User: What surface does this nanobody cover on its target, a phosphopantetheine-binding protein from an unclassified Nocardia?

The target sequence is: MTATTTKVASYITSSFARDLVGTELPGDADLHAMGIVNSLGLVRLVSWVGQEFDIPVAELDFTPDQFHTVDRIVEFIRIHTDRRP

The starting nanobody is: QVQLVESGGGLVQAGGSLRLSCAASGFLDGILVMRWYRQAPGKEREWVAAIVIANDNTYYADSVKGRFTISRDNAKNTVYLQMNSLKPEDTAVYYCNVNQILEDWRSAHYWGQGTQVTVSA

In silico complex, binder last:
């Protein structure tokens, strides 16, 4: 588990699913379908990702499907912080 | 649904200042970001500035950095664009844009009708 994965998963459990604190949130768990993150929660989560990882989310063509799972959020972060080439 | 109304445009001499307002009304839950765009005659619409509503983080196009400031009034659901040191190349129709996340996690975009800014030499 990467430092990024740990940071994202910890934020989600502490912010939206306190009953899961100390439990490993699977990286493929669907945050919307499980009821962990509602639409207002997603606004907060996207905003936190932008601030925490210095990603200009306001400039991006954001779609909510990029945030359905911890794994997808981590990939979003890698794409936007790995300045390729 | 979100309705957006821009105001504050006008004619100003180069070096002058204007303050644009964008008032949002309707169903406002789930707004992620409010943005300003502009479109000059014969050009494509370009992004100018943005503010993330949850944390007030602001972002600017390189062409306006240091001259324009985006801000908001949380209580009034209104976003402002303070435009200083205006240049003739800032002449455009300025549009407000909102990106809203809906309950089913769809993304919706709303646009205002725009306000004209004309900067004379």

Advisor: It covers a mostly helical face, from target H32 through the S39 to Q51 stretch and on to A58, F62, P64 and H68. Numbering runs sequentially along each chain, without an antibody scheme. All structures and binding effects here are computed, with no experimental measurement behind them. Each step edits the template, meaning the best design so far.

User: Take V33->F in the binder's CDR1. Is predicted binding stronger or weaker?

Advisor: Stronger. V33 touches only target A58, while the phenyl ring reaches V57 too, probably covering this nonpolar patch more fully. Binder A50 and Y59 also gain contacts, and I101 loses target F62. This variant becomes the template.

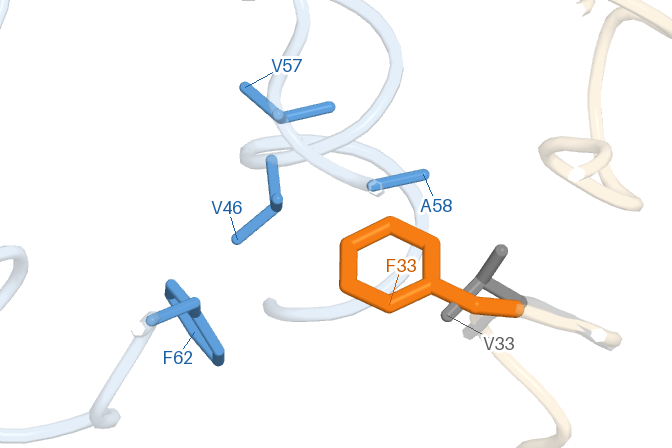
V33->F is shown with target V46, V57, A58 and F62, the old side chain in gray, the new in orange and target residues in blue. Here and below, any dashes link polar atoms that lie close in one sampled model; the discussion ignores those that don't recur across predictions.

User: How does predicted affinity change with F33->V plus I101->L in CDR3?

Advisor: It falls sharply, and no reliable pose emerges. In the template, F33 meets target V57 and A58, and I101 sits against S39, L42 and V43. The variant is simply the starting design with leucine at 101, which suggests that isoleucine's branching matters there. The template stays.

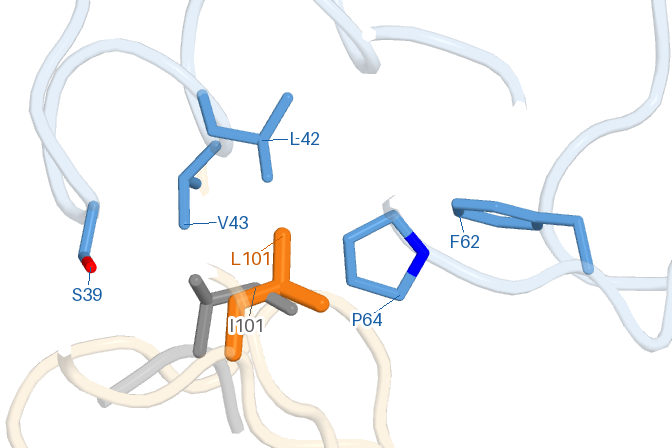
I101->L is shown with target S39, L42, V43, F62 and P64.

User: Does L32->N in CDR1 loosen the binder's hold?

Advisor: Yes, the predicted hold is much reduced. Leucine nestles against target V43, V46 and F62, which asparagine only grazes. A polar amide is probably a poor partner for these greasy side chains. New contacts from binder F33 and I101 do not compensate, so leucine stays.

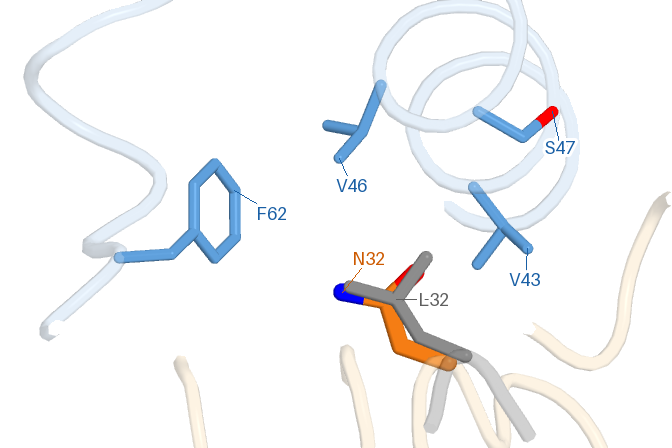
L32->N is shown with target V43, V46, S47 and F62.

User: With G30->A in CDR1 and S107->M in CDR3, would binding suffer?

Advisor: No, it is predicted to improve. Glycine hardly reaches target L40 and V43, whereas alanine rests on S39. Methionine keeps serine's contact with target P64 and adds F62, plausibly burying more nonpolar surface. Binder E103 gains hydrogen bonds to target H32 and S39, while the A50 and Y59 contacts gained with F33 disappear. Neither edit can take sole credit, and both enter the template.

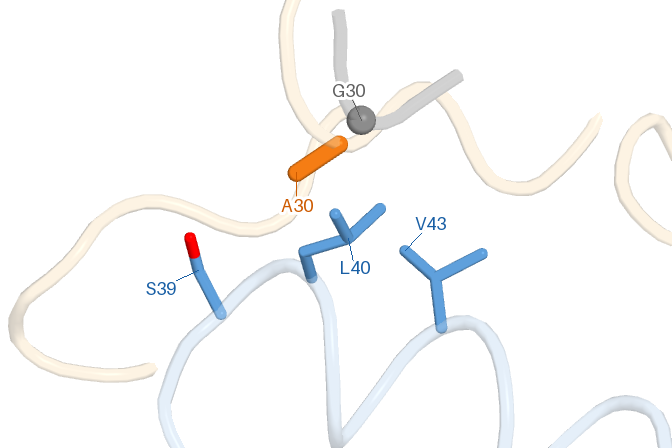
G30->A is shown with target S39, L40 and V43.

User: What is the expected effect of V52->R with N55->D, both in CDR2?

Advisor: They are expected to diminish binding greatly. Arginine touches target S47 as valine does, but aspartate loses asparagine's hydrogen bonds to Q51 and the S47 backbone. Binder Y59 also comes away from target P56 and E59. The added bulk or either new charge could be responsible, and neither edit is kept.

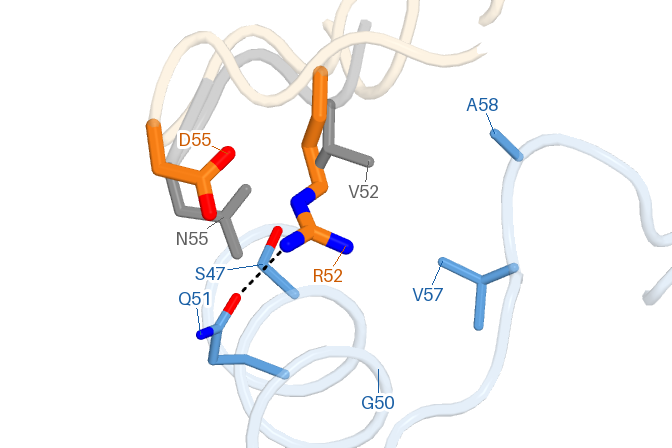
V52->R and N55->D are shown with target S47, G50, Q51, V57 and A58.

User: Is predicted binding stronger or weaker with N57->R in CDR2?

Advisor: Neither; it is about equal. Asparagine only brushes target Q51, while arginine lies against it and forms a salt bridge with target D54. Perhaps the charge pairing merely repays the cost of shedding water. The template keeps N57.

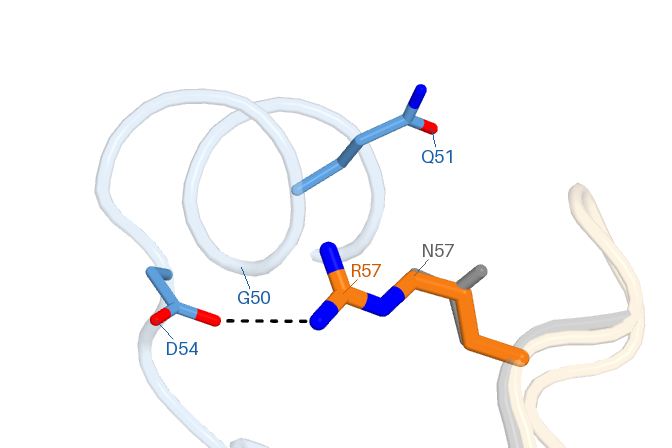
N57->R is shown with target G50, Q51 and D54.

User: Describe the change in predicted affinity from M34->T and R35->Y in CDR1.

Advisor: It rises. Position 34 has no lasting target contact with either side chain. Tyrosine at 35 preserves arginine's hydrogen bond to the target's A58 backbone and adds packing against that residue. This makes tyrosine the likelier contributor, though threonine could act indirectly. Both join the template.

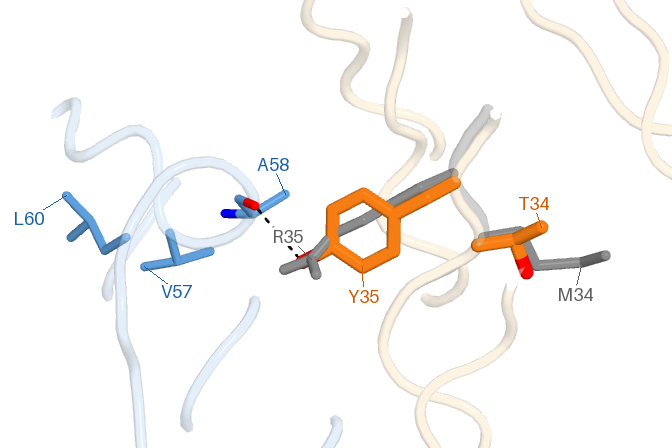
R35->Y and M34->T are shown with target V57, A58 and L60.

User: Do Y59->N in CDR2 and W105->H in CDR3 reduce the hold?

Advisor: Yes, the modelled hold is reduced. Y59 spans target P56, A58 and E59, but asparagine meets only E59, with a hydrogen bond. W105 lies among target H32, V37, L42, P64, F67 and H68 and bonds to the V37 backbone. Histidine bonds to H32 and H68 and touches N38, but gives up V37, P64 and F67. Binder E103 also loses its bond to target H32. The new polar contacts apparently cannot replace broad aromatic coverage, so the template stands.

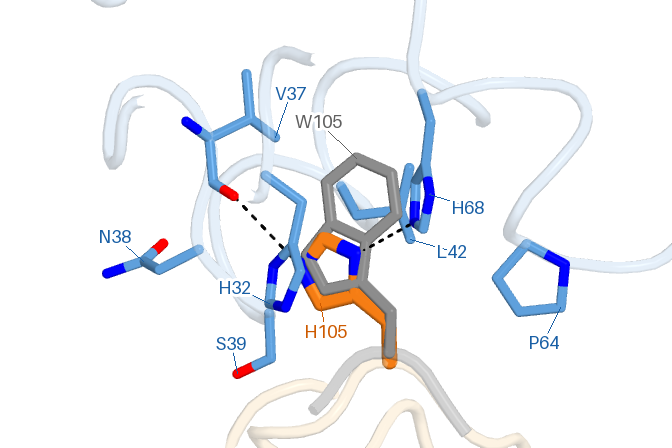
W105->H is shown with target H32, V37, N38, S39, L42, P64 and H68.

User: If L32->R in CDR1 and D104->N in CDR3 are made, does binding suffer?

Advisor: Yes, severely in the prediction, which finds no dependable pose. D104 only skims target H32, whereas binder L32 sits on V43, V46 and F62. A charge on that hydrophobic patch is the likelier cause, although the pair is not separated. Both edits are dropped.

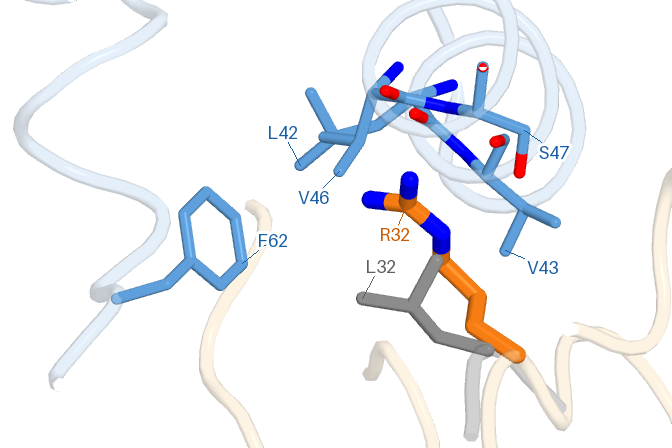
L32->R, laid onto the earlier design's pose, is shown with target L42, V43, V46, S47 and F62.

User: Briefly, what should N55->S in CDR2 do to binding?

Advisor: It is expected to have little effect. Serine touches target Q51 but lacks asparagine's hydrogen bonds to Q51 and the S47 backbone. Those bonds therefore seem dispensable, and their loss alone probably does not explain the result of V52->R with N55->D. The template retains N55.

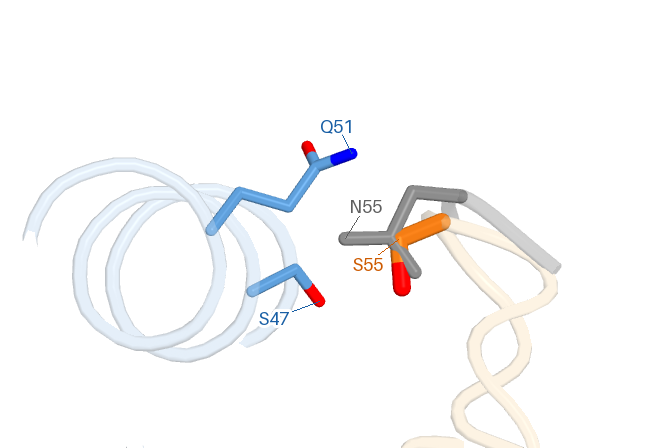
N55->S is shown with target S47 and Q51.

User: Stronger or weaker with Y35->F in CDR1?

Advisor: Weaker, as predicted. The ring still rests on target A58, but without the hydroxyl it cannot bond to that residue's backbone. Binder W105 also loses its bond to target V37. Since only the hydroxyl is removed, it appears to be useful, and tyrosine stays.

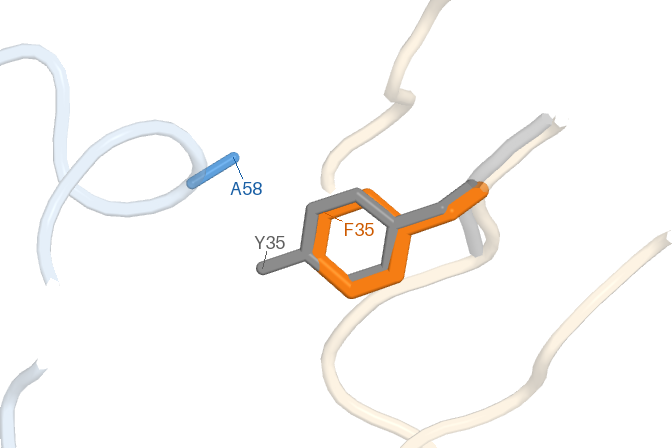
Y35->F is shown with target A58.

User: What happens to predicted affinity with A54->D in the binder's CDR2?

Advisor: It holds steady. Alanine is barely within reach of target V43 and S47, while aspartate lies against R44 and S47. The opposite charges form no salt bridge in the model, and the added contact brings no clear gain. The template is unchanged.

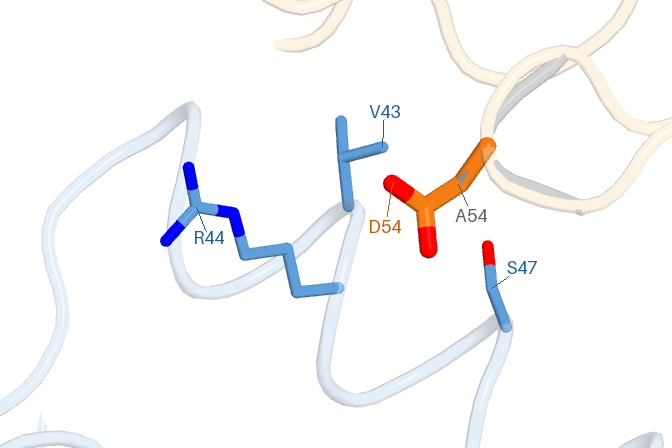
A54->D is shown with target V43, R44 and S47.

User: Do A30->P and Y35->R in CDR1 weaken the hold?

Advisor: Yes, the computed hold is greatly reduced. Proline extends alanine's contact with target S39 to L40 and V43. Arginine keeps the bond to the A58 backbone but loses tyrosine's packing. That loss may contribute, and proline may strain the loop, but their shares are unknown. Neither is carried forward.

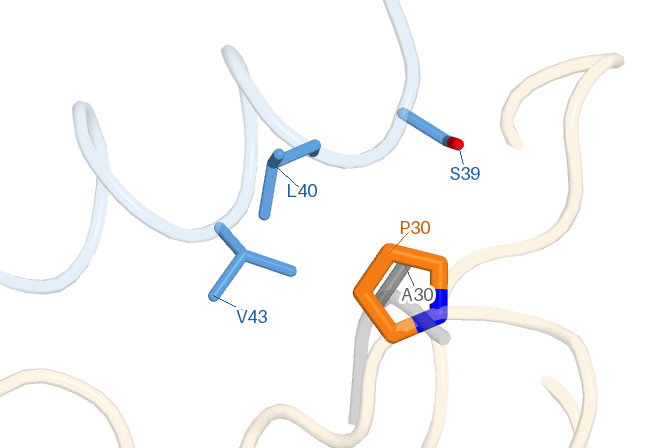
A30->P is shown with target S39, L40 and V43.

User: Would binding suffer from A30->W in CDR1 with I101->M in CDR3?

Advisor: Yes, it is predicted to suffer badly. Tryptophan adds target L40 to alanine's S39 contact, and methionine meets the same S39, L42 and V43 as isoleucine. Binder L102 and W105 gain backbone bonds to S39, while E103 loses its bond to target H32. These contacts do not explain so large a drop, though crowding or a poorer fit might. The template stays.

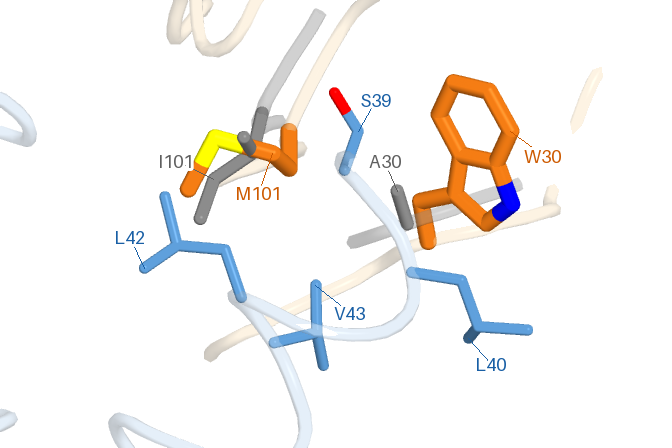
I101->M and A30->W are shown with target S39, L40, L42 and V43.

User: What effect is expected from L32->H in the binder's CDR1?

Advisor: Binding is expected to diminish greatly, with no trustworthy pose to inspect. As with asparagine and arginine, a more polar group replaces the leucine facing target V43, V46 and F62, which supports the inference that this patch needs a hydrophobic partner. Leucine remains.

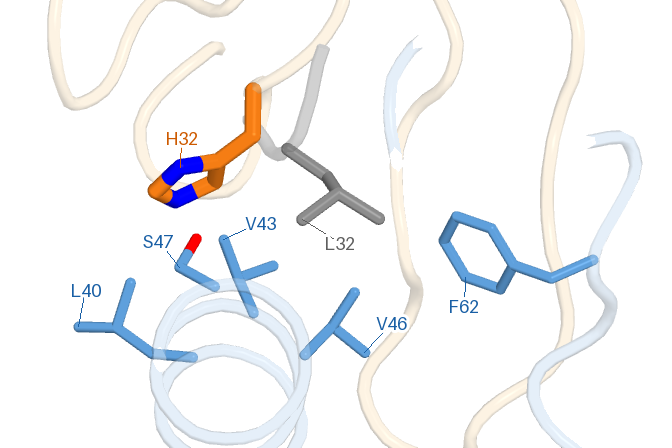
L32->H is shown with target L40, V43, V46, S47 and F62.

User: Is predicted binding stronger or weaker with F33->S in CDR1 and I101->T in CDR3?

Advisor: Much weaker, and the model cannot place the binder with confidence. Smaller, polar side chains replace the ring on target V57 and A58 and the isoleucine on S39, L42 and V43. Lost nonpolar packing is a plausible cause at either site. Neither edit is adopted.

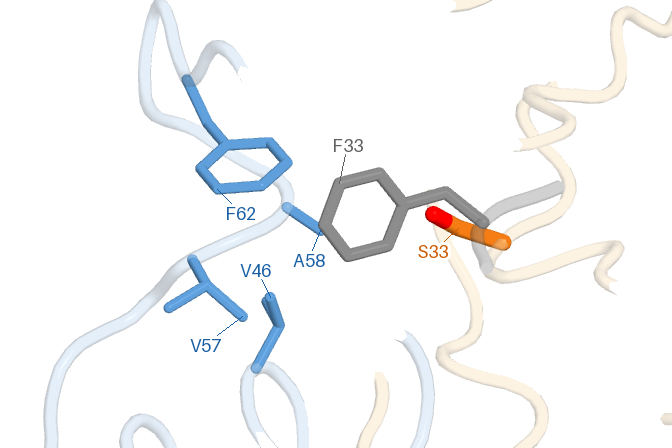
F33->S, laid onto the earlier design's pose, is shown with target V46, V57, A58 and F62.

User: How does predicted affinity respond to F33->Y in CDR1 and E103->D in CDR3?

Advisor: It falls. Tyrosine keeps the packing on target V57 and A58 and adds a hydrogen bond to the V57 backbone. Aspartate retains glutamate's bonds to target H32 and S39. The contacts leave the decline unexplained, and the template keeps F33 and E103.

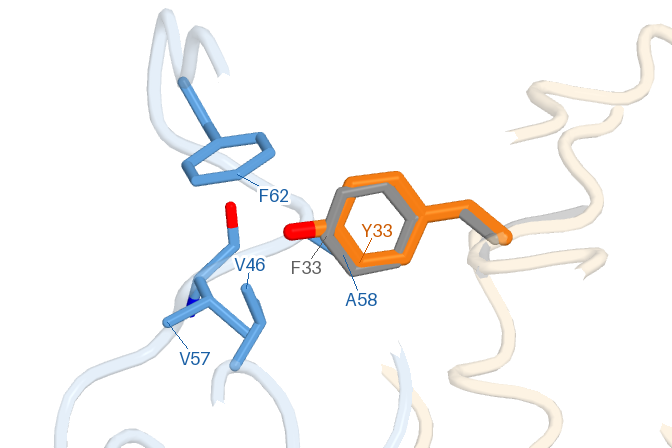
F33->Y is shown with target V46, V57, A58 and F62.

User: Which design is best overall?

Advisor: The template carrying G30->A, V33->F, M34->T, R35->Y and S107->M. Its predicted binding is far better than the starting design's, and its interface is modelled with confidence.

Its sequence is: QVQLVESGGGLVQAGGSLRLSCAASGFLDAILFTYWYRQAPGKEREWVAAIVIANDNTYYADSVKGRFTISRDNAKNTVYLQMNSLKPEDTAVYYCNVNQILEDWRMAHYWGQGTQVTVSA

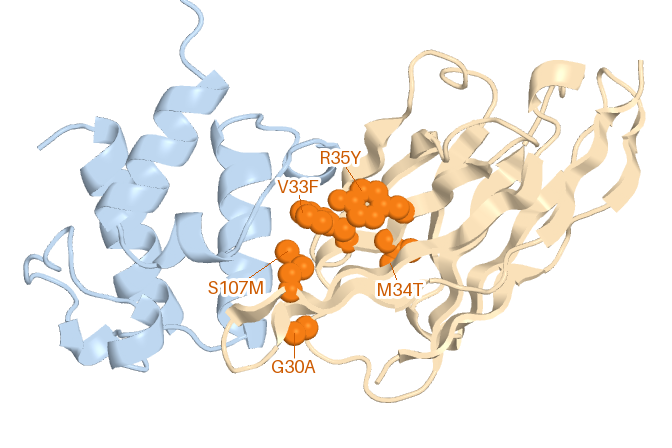
The whole final complex is shown with the target in pale blue, the binder in pale orange and side chains that differ from the start as orange spheres.

User: So what does this target want from a binder?

Advisor: The predictions favor well-fitted hydrophobic side chains: binder L32 on target V43, V46 and F62, and F33 on V57 and A58. At binder 35 they favor tyrosine, whose ring and hydroxyl both engage target A58.

On evidence from paired edits, they also favor isoleucine at binder 101 against target S39, L42 and V43, broad aromatics at 59 and 105, a small alanine at 30, and methionine at 107 over target F62 and P64.

They argue against polar residues at binder 32 and, less certainly, against replacing I101, putting proline or tryptophan at 30, or adding charges at 52 and 55 together. The individual edits at binder 54, 55 and 57 change little, so extra polar contacts there appear to matter less than a close fit to the target's nonpolar surface.